Interviewer: The target is a bacterial ScyD/ScyE family protein, or possibly one domain of it: MTGPNPIRKRQEFDNGLYVLESMTAPGFPGPEQFGTGRIVRIEHSGAQRTIASGLTFPTAMTFGPDGALYVSNIGFGVPIPGAGQIVRVEVTD

The starting antibody Fv, numbered sequentially along each chain, is: VH: QVQLVQSGAEVKKPGSSVKVSCKASGYTFSNAIINWVRQAPGQGLEWMGRVILIYDTTDYAEKFKKRVTITADKSTSTAYMELSSLRSEDTAVYYCARAELVRNLWLYWGQGTLVTVSS VL: EIVLTQSPDFQSVTPKEKVTITCSANSAINFVYWYQQKPDQSPKLWVHGTDLLASGVPSRFSGSGSGTDFTLTINSLEAEDAATYYCHHRYASSSTFGGGTKVEIK

Co-folded model of the target and the binder:
């Protein structure tokens, strides 16, 4: 293994475990990893369900009072003018 | 509203080149990733390559690497795909598809450009 | 390099019946995309992240799978669902589509 470990964050909300993965393609952060970031919910059974996909280097998430998931996207590795943004993700059952 | 409008159909002779344009409107072009995909008559989808505007970089499928050039003109919000040394098996509909760097999903596709290679 | 094999190539299905389309990768992958394409139209993103429906996709569609085996399901076929469906996987330097599955109304 020659690349850095992907960032993973876990958060419990409403009896579910949510996992953020900054990238799911191997290697160092770069164009190869664009759009491979995701957030999944781990069910009690151990099955996982995709909550958000197509993200580029998400680094943090938190739930707002509205029940939606707020994600800090493009937290590293990409110089995009005006891009440091929070993405709102509606979470459905 | 995002729209991708491609140049019109072309008929080409073997050995020549074709350059297909894909003009974007509705979103900031500099954040775009433009992919090119072709589809021969009655066949499936085949990825050719892409350009990432913010890095001004390209990647090409190995099959097309020696014959394809993908470029973009930010001032006109237009991407181009040029395929050289055309053969009859290059007869296909050529599509552009746009994603944003922040959310890399191919949500927007051009209408397609039919290129016919015949003598 | 990833190769996606779809099955079946073609299905003719009675309205309201279930449609199952499979996509098998030659080695484990992170997730797949699905596209719907109708005759003379551009493809449309239908499912991403294996199981997340694109905006506007009816809930009768579902995606599932992991590792090497992925499925797109239509639980009760409607007339407007007649189309060709493609699975797709990509990283930046590699992008590959399955061969497609044409679904017709019987």
């Amino acid at each position: 293994m020659t690349g850095p470990n992907p960032i993973r964050k876990r958060q419990e909300f409403d009896n579910g475990l949510y996992v953020l993965e900054s990238m799911t393609a191997p290697g160092f952060p770069g164009p190869e990893q664009f759009g491979t970031g995701r957030i999944v919910r781990i069910e009690h059974s151990g099955a996982q369900r995709t909550i958000a996909s197509g993200l580029t280097f998400p680094t943090a998430m938190t739930f707002g009072p509205d029940g939606a998931l707020y994600v800090s996207n493009i937290g590293f590795g990409v110089p995009i003018p005006g891009a440091g943004q929070i993405v709102r993700v509606e979470v459905t059952d | 509203q995002v729209q991708l409008v491609q140049s019109g159909a072309e008929v080409k002779k073997p050995g020549s080149s074709v350059k297909v344009s894909c003009k974007a409107s509705g979103y900031t072009f500099s954040n775009a990733i433009i992919n090119w995909v072709r589809q021969a008559p009655g066949q499936g989808l085949e990825w050719m390559g892409r350009v990432i505007l913010i890095y001004d970089t390209t990647d090409y499928a190995e099959k097309f690497k020696k014959r394809v050039t993908i470029t973009a003109d930010k001032s006109t919000s237009t991407a181009y795909m040029e395929l050289s040394s055309l053969r009859s098996e290059d007869t296909a509909v050529y599509y552009c598809a746009r994603a944003e760097l922040v959310r890399n999903l191919w949500l927007y596709w051009g209408q397609g450009t039919l290129v016919t290679v015949s003598s | 390099e990833i190769v996606l094999t779809q099955s079946p190539d073609f299905q003719s299905v009675t309205p309201k019946e279930k449609v199952t389309i499979t996509c098998s990768a030659n080695s484990a992958i992170n997730f797949v995309y699905w596209y719907q394409q109708k005759p003379d139209q551009s493809p449309k993103l239908w499912v991403h992240g294996t199981d997340l429906l694109a905006s506007g996709v009816p809930s009768r569609f579902s995606g599932s799978g992991s590792g090497t085996d992925f499925t797109l399901t239509i639980n009760s076929l409607e007339a407007e669902d007649a189309a060709t469906y493609y699975c797709h996987h990509r990283y930046a330097s590699s992008s590959t589509f399955g061969g497609g599955t044409k679904v017709e109304i019987k």

How does it sit?

Designer: All structures and outcomes here are computed, not measured. Heavy-chain CDR-H3 hydrogen-bonds along target Ser53 to Thr56, while CDR-H2 covers target Phe34 and Pro79. The light-chain loops reach target Thr24 to Pro26, Glu32, Thr36 and Thr50.

Interviewer: Light-chain Phe31 rests on target Thr36, and light-chain Ser93's backbone bonds to target Glu32. Is Phe31Asn+Ser93Asn expected to increase affinity?

Designer: No, a decrease is expected, and the mutant has no reliable placement. Losing the ring's nonpolar surface may contribute, but either swap could be responsible.

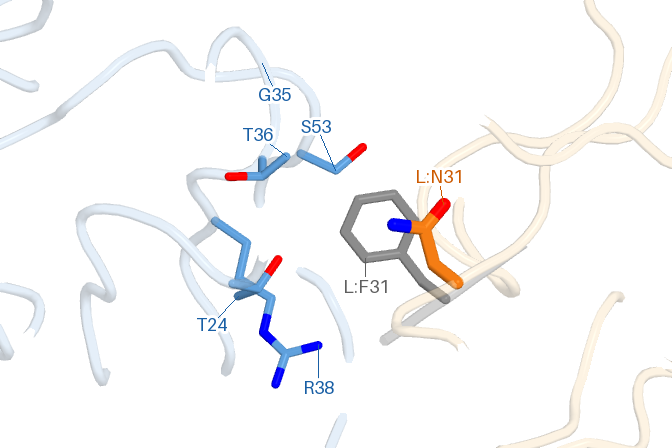
Light-chain Phe31Asn near target Thr36 and Arg38, with the old side chain gray, the new orange and target residues blue. Only one of the repeated predictions is pictured each time, with dashes for its possible hydrogen bonds; the text follows the consensus of the predictions, so the two can differ.

Interviewer: Heavy-chain Asn104 touches target Phe34 and Gly35, and bonds to the backbones of Phe34 and Gly54. After Asn104Asp, how well does it bind?

Designer: Probably better than before, so this becomes the parent. Aspartate keeps the Gly35 and Gly54 contacts but loses Phe34, which leaves the gain unexplained.

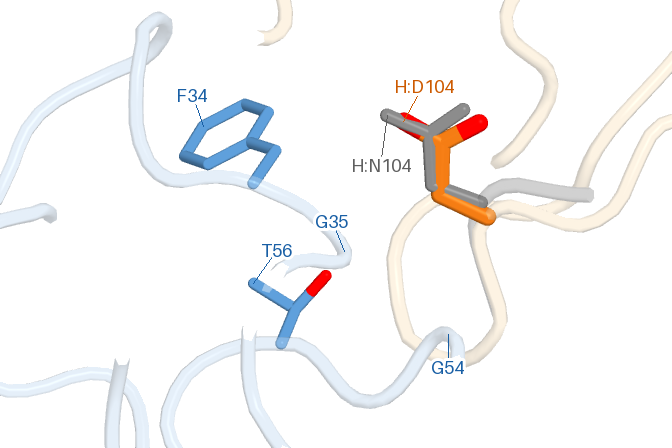
Heavy-chain Asn104Asp near target Phe34, Gly35 and Gly54.

Interviewer: Light-chain Asn30 bonds to target Thr24, and light-chain Tyr91 lies against target Ala25 and Pro26. Asn30Tyr+Tyr91Trp: gain, loss or wash?

Designer: A large predicted loss, with no dependable pose. Two bigger side chains may crowd this short stretch of target loop.

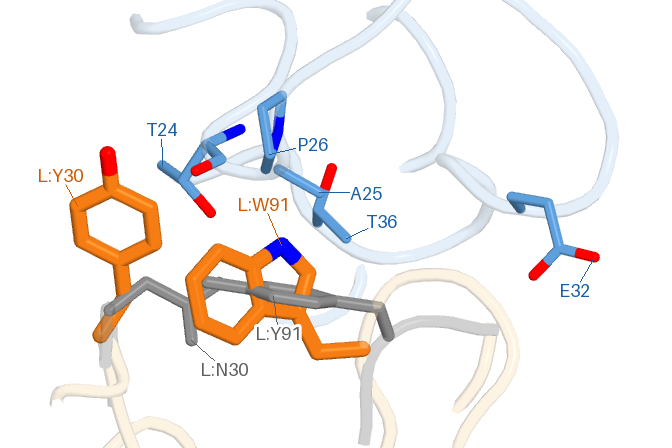
Light-chain Asn30Tyr+Tyr91Trp near target Thr24, Ala25 and Pro26.

Interviewer: Heavy-chain Arg50 bonds to target Pro31's backbone, and light-chain Gly49's backbone to target Thr50 and Ser53. What consequence does Arg50Tyr+Gly49Asn have?

Designer: Predicted binding becomes much weaker, and the placement is uncertain. Tyrosine may not reproduce arginine's bond, or asparagine may not fit where glycine does.

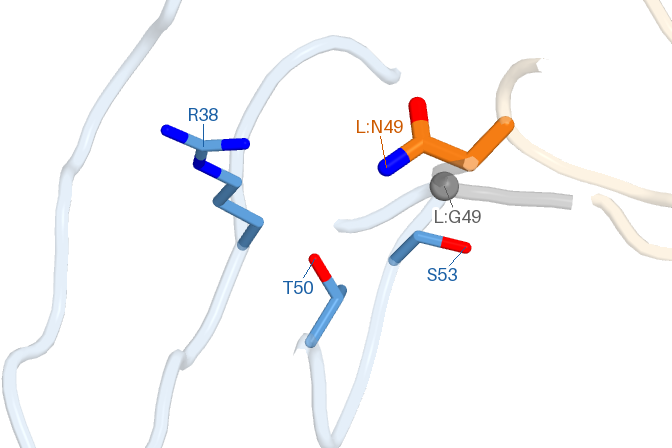
Light-chain Gly49Asn near target Thr50 and Ser53.

Interviewer: Heavy-chain Leu101 touches target Phe34 and Ile80, with a backbone bond to Thr56. Light-chain Ala92 touches target Glu32 and pairs backbones with it. Rate Leu101Val+Ala92Gly.

Designer: Beneficial, most likely, and both swaps carry forward. The backbone bonds survive and valine still meets Phe34, though not Ile80. Elsewhere more contacts vanish than appear, so the reason is unclear.

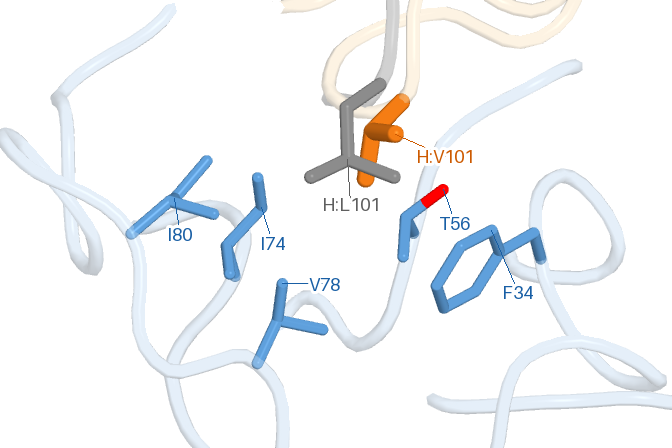
Heavy-chain Leu101Val near target Phe34, Thr56 and Ile80.

Interviewer: Heavy-chain Tyr55 covers target Pro31, Phe34 and Pro79. Heavy-chain Val102 touches target Ile74, and its backbone bonds to target Asn73. Is Tyr55Leu+Val102Ala going to bind worse?

Designer: No, better by prediction, making it the parent. Leucine trades Pro31 for target Ile80, staying on a nonpolar patch. Alanine gives up Ile74 but adds a backbone bond to target Thr56, perhaps because it lets the loop settle closer. Light-chain His48 also gains a bond to target Ser53.

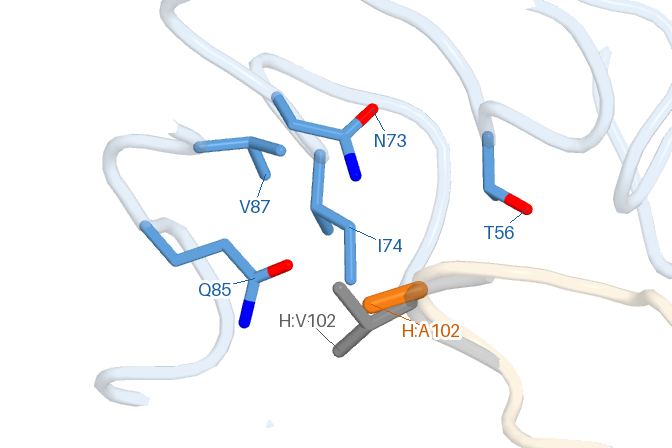
Heavy-chain Val102Ala near target Thr56, Asn73 and Ile74.

Interviewer: Heavy-chain Leu55 now sits on target Phe34, Pro79 and Ile80, and that His48 bond comes from the light-chain framework. Is Leu55Phe+His48Tyr expected to raise affinity?

Designer: No, a drop is expected. Phenylalanine exchanges Ile80 for target Pro31, and tyrosine touches Ser53 without bonding. Heavy-chain Asp59 also nears target Glu32, where like charges may repel.

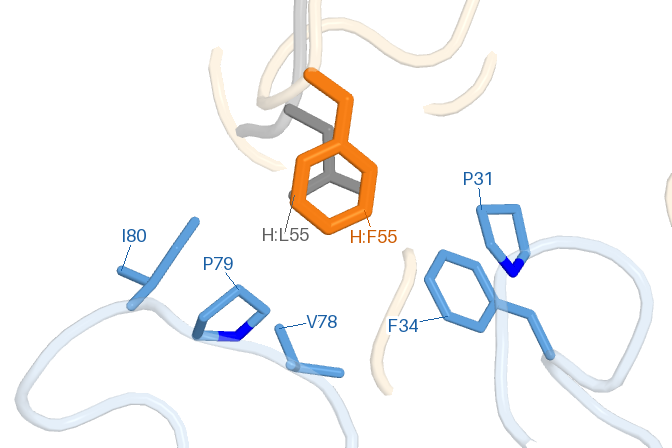
Heavy-chain Leu55Phe near target Pro31, Phe34, Pro79 and Ile80.

Interviewer: Heavy-chain Leu55 has those same partners, while heavy-chain Val101 meets target Phe34 and bonds to Thr56. How does Leu55Ile+Val101Arg bind?

Designer: Probably less well than the parent. Isoleucine contacts target Pro31 and Phe34 but misses Pro79 and Ile80. Arginine loses both of valine's contacts and only grazes target Gln85, suggesting that a long, charged side chain suits this spot poorly.

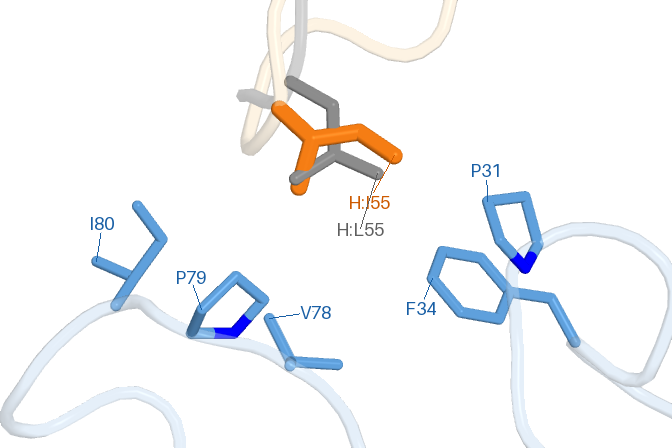
Heavy-chain Leu55Ile near target Pro31, Phe34, Pro79 and Ile80.

Interviewer: Heavy-chain Leu105 rests on target Gly54. Light-chain Asn30 bonds to target Thr24 and, through its backbone, Arg38. Leu105Phe+Asn30Gln: gain, loss or wash?

Designer: A predicted loss. Phenylalanine adds contact with target Ser53, and glutamine moves its side-chain bond from Thr24 to Arg38. Heavy-chain Asp59 again approaches target Glu32, which may offset the additions.

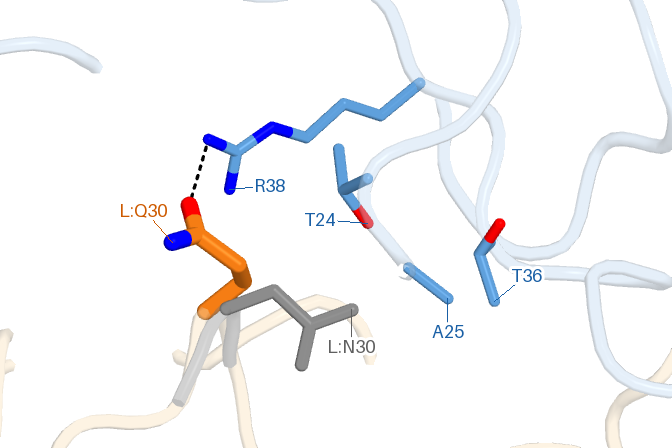
Light-chain Asn30Gln near target Thr24 and Arg38.

Interviewer: Heavy-chain Arg50 bonds to target Pro31, and light-chain Asp51 to both the backbone and side chain of target Thr50. What does Arg50Leu+Asp51Lys do?

Designer: Binding is predicted to weaken sharply, with no trustworthy pose. Leucine's side chain cannot donate a hydrogen bond, and lysine replaces an acceptor with a positive donor, so both anchors plausibly suffer.

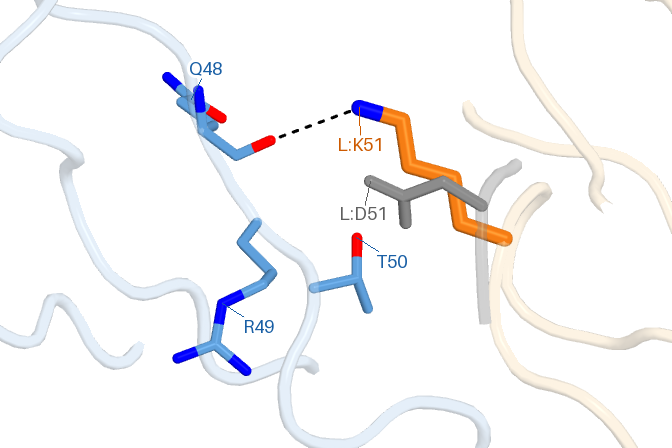
Light-chain Asp51Lys near target Arg49 and Thr50.

Interviewer: Light-chain Arg90 has no consistent target contact, while light-chain Ser93 bonds to target Glu32 through backbone and side chain. Rate Arg90Leu+Ser93Gly.

Designer: Harmful, most likely. Leucine finds no lasting partner, and glycine only brushes Glu32. Light-chain Gly92 loses its Glu32 bond and light-chain Tyr91 leaves target Ala25, suggesting a looser CDR-L3.

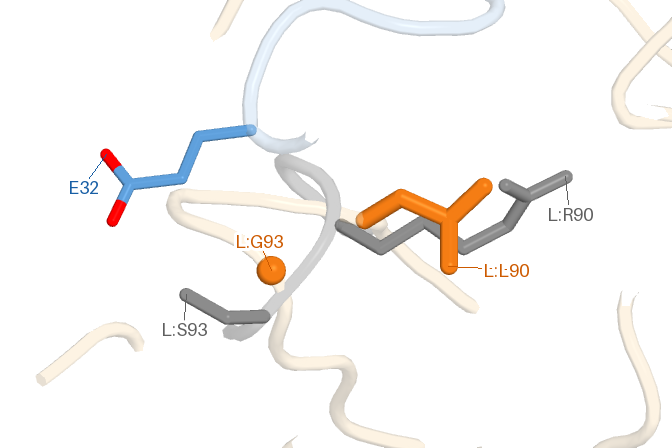
Light-chain Arg90Leu+Ser93Gly near target Glu32.

Interviewer: Heavy-chain Ile54 touches target Ile80, and light-chain Phe31 target Thr36. Will Ile54Trp+Phe31Met bind worse?

Designer: No, it is predicted to bind better and becomes the parent. Tryptophan spans target Ile80 and Ala83, while methionine lies against target Arg38 instead of Thr36. Broader nonpolar coverage may help, though neither swap can be credited alone.

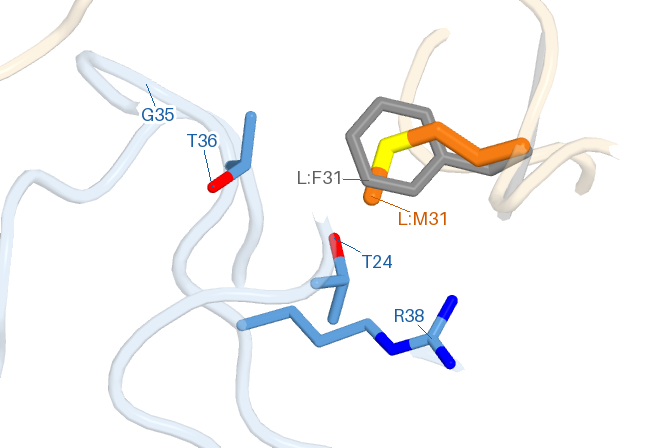
Light-chain Phe31Met near target Thr36 and Arg38.

Interviewer: Heavy-chain Leu55 still covers target Phe34, Pro79 and Ile80, and light-chain Gly49 bonds to target Thr50 and Ser53. Is Leu55Phe+Gly49Pro expected to increase affinity?

Designer: No, a large decrease is expected. Phenylalanine keeps all three partners here, while proline touches Ser53 but loses both bonds. Being rigid and lacking a backbone NH, proline is the likelier cause. Light-chain Asn30 also loses its bond to target Arg38.

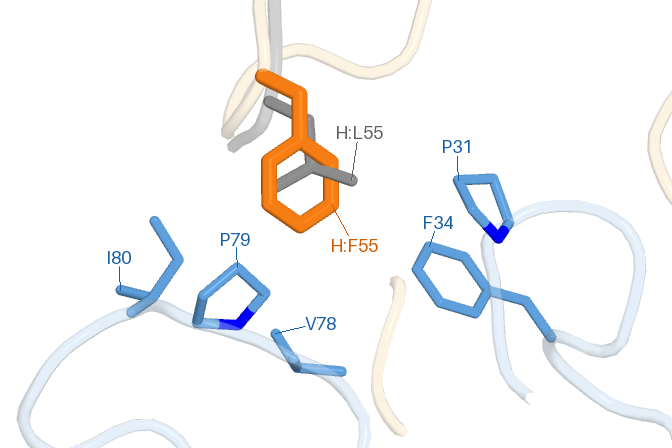
Heavy-chain Leu55Phe near target Phe34, Pro79 and Ile80.

Interviewer: Heavy-chain Arg103 bonds to target Ser53's backbone and lies on target Leu55. After Arg103Ser, how well does it bind?

Designer: Probably about as well as before, and the parent stays. Serine only skims target Gly54, while heavy-chain Val101 picks up target Val78. Arginine's contacts seem dispensable, or are compensated.

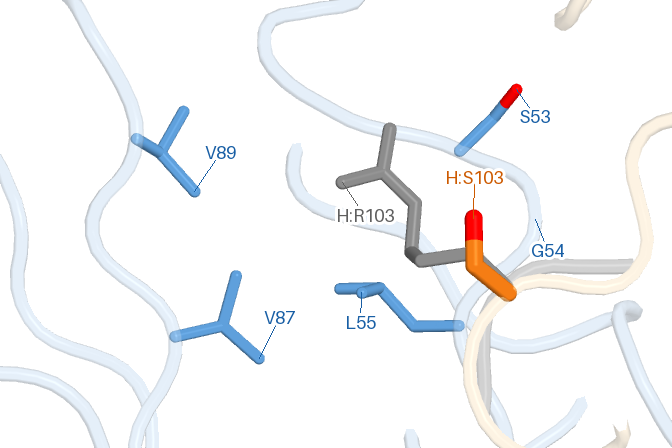
Heavy-chain Arg103Ser near target Ser53, Gly54 and Leu55.

Interviewer: Heavy-chain Ala102's backbone bonds to target Thr56 and Asn73. Light-chain Tyr91 touches target Ala25, Pro26 and Glu32. Ala102Tyr+Tyr91Phe: gain, loss or wash?

Designer: A large predicted loss. The new tyrosine reaches target Ile74, Ile80, Pro81, Ala83 and Gln85, but the Thr56 bond goes and heavy-chain Leu55 leaves Ile80. Phenylalanine loses Glu32. The extra contacts may not repay what is displaced.

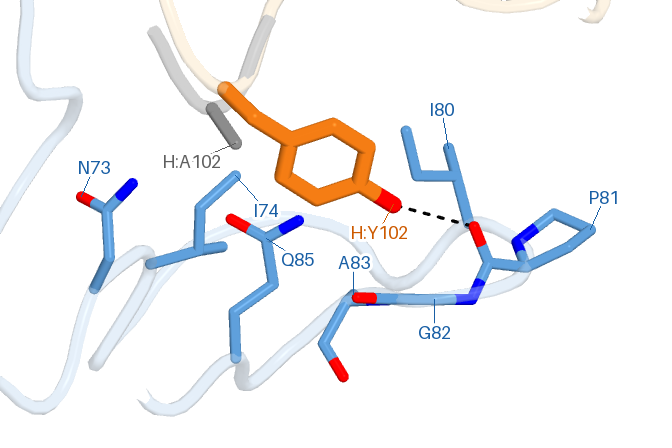
Heavy-chain Ala102Tyr near target Asn73, Ile74, Ile80 and Gln85.

Interviewer: With light-chain Tyr91 on target Ala25, Pro26 and Glu32, what consequence does Tyr91Gly have?

Designer: Predicted binding becomes weaker. Glycine holds no steady contact, and light-chain Gly92 and Ser93 each lose a bond to Glu32, although light-chain Arg90 gains one to target Phe34. The ring probably both covers the target and braces its own loop.

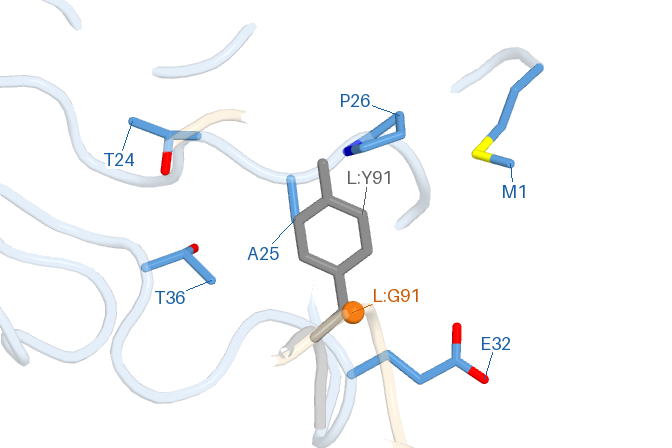
Light-chain Tyr91Gly near target Ala25, Pro26 and Glu32.

Interviewer: Which design comes out best?

Designer: The one with heavy-chain Ile54Trp+Tyr55Leu+Leu101Val+Val102Ala+Asn104Asp and light-chain Phe31Met+Ala92Gly. It is predicted to bind far better than the start, with a confidently modelled interface: VH: QVQLVQSGAEVKKPGSSVKVSCKASGYTFSNAIINWVRQAPGQGLEWMGRVILWLDTTDYAEKFKKRVTITADKSTSTAYMELSSLRSEDTAVYYCARAEVARDLWLYWGQGTLVTVSS VL: EIVLTQSPDFQSVTPKEKVTITCSANSAINMVYWYQQKPDQSPKLWVHGTDLLASGVPSRFSGSGSGTDFTLTINSLEAEDAATYYCHHRYGSSSTFGGGTKVEIK

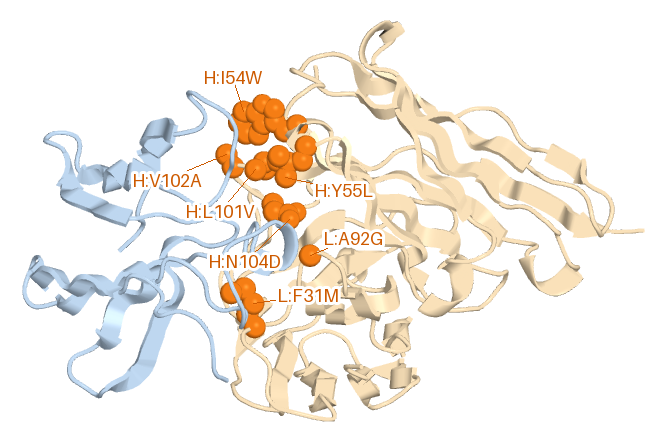
The final complex, target pale blue and binder pale orange, with side chains that differ from the start as orange spheres.

Interviewer: What does this target want from a binder?

Designer: The predictions favor a CDR-H3 that hydrogen-bonds through its backbone to target Gly54, Thr56 and Asn73, with compact heavy-chain Val101 and Ala102, and aspartate at 104. Heavy-chain 103 tolerates serine. The nonpolar patch of target Phe34, Pro79, Ile80 and Ala83 suits heavy-chain Trp54 and Leu55.

They also favor light-chain Tyr91 over target Ala25 and Pro26, light-chain Gly92 and Ser93 bonding to target Glu32, and light-chain Met31 against target Arg38. Keep the hydrogen bonds from heavy-chain Arg50 and light-chain Asn30, His48, Gly49 and Asp51.

Avoid stripping the ring from light-chain 91. On evidence from paired swaps only, also avoid bulk at heavy-chain 102, arginine at heavy-chain 101, replacing light-chain Gly49 and reversing the charge of light-chain Asp51. Added contacts do not reliably help when existing hydrogen bonds are lost.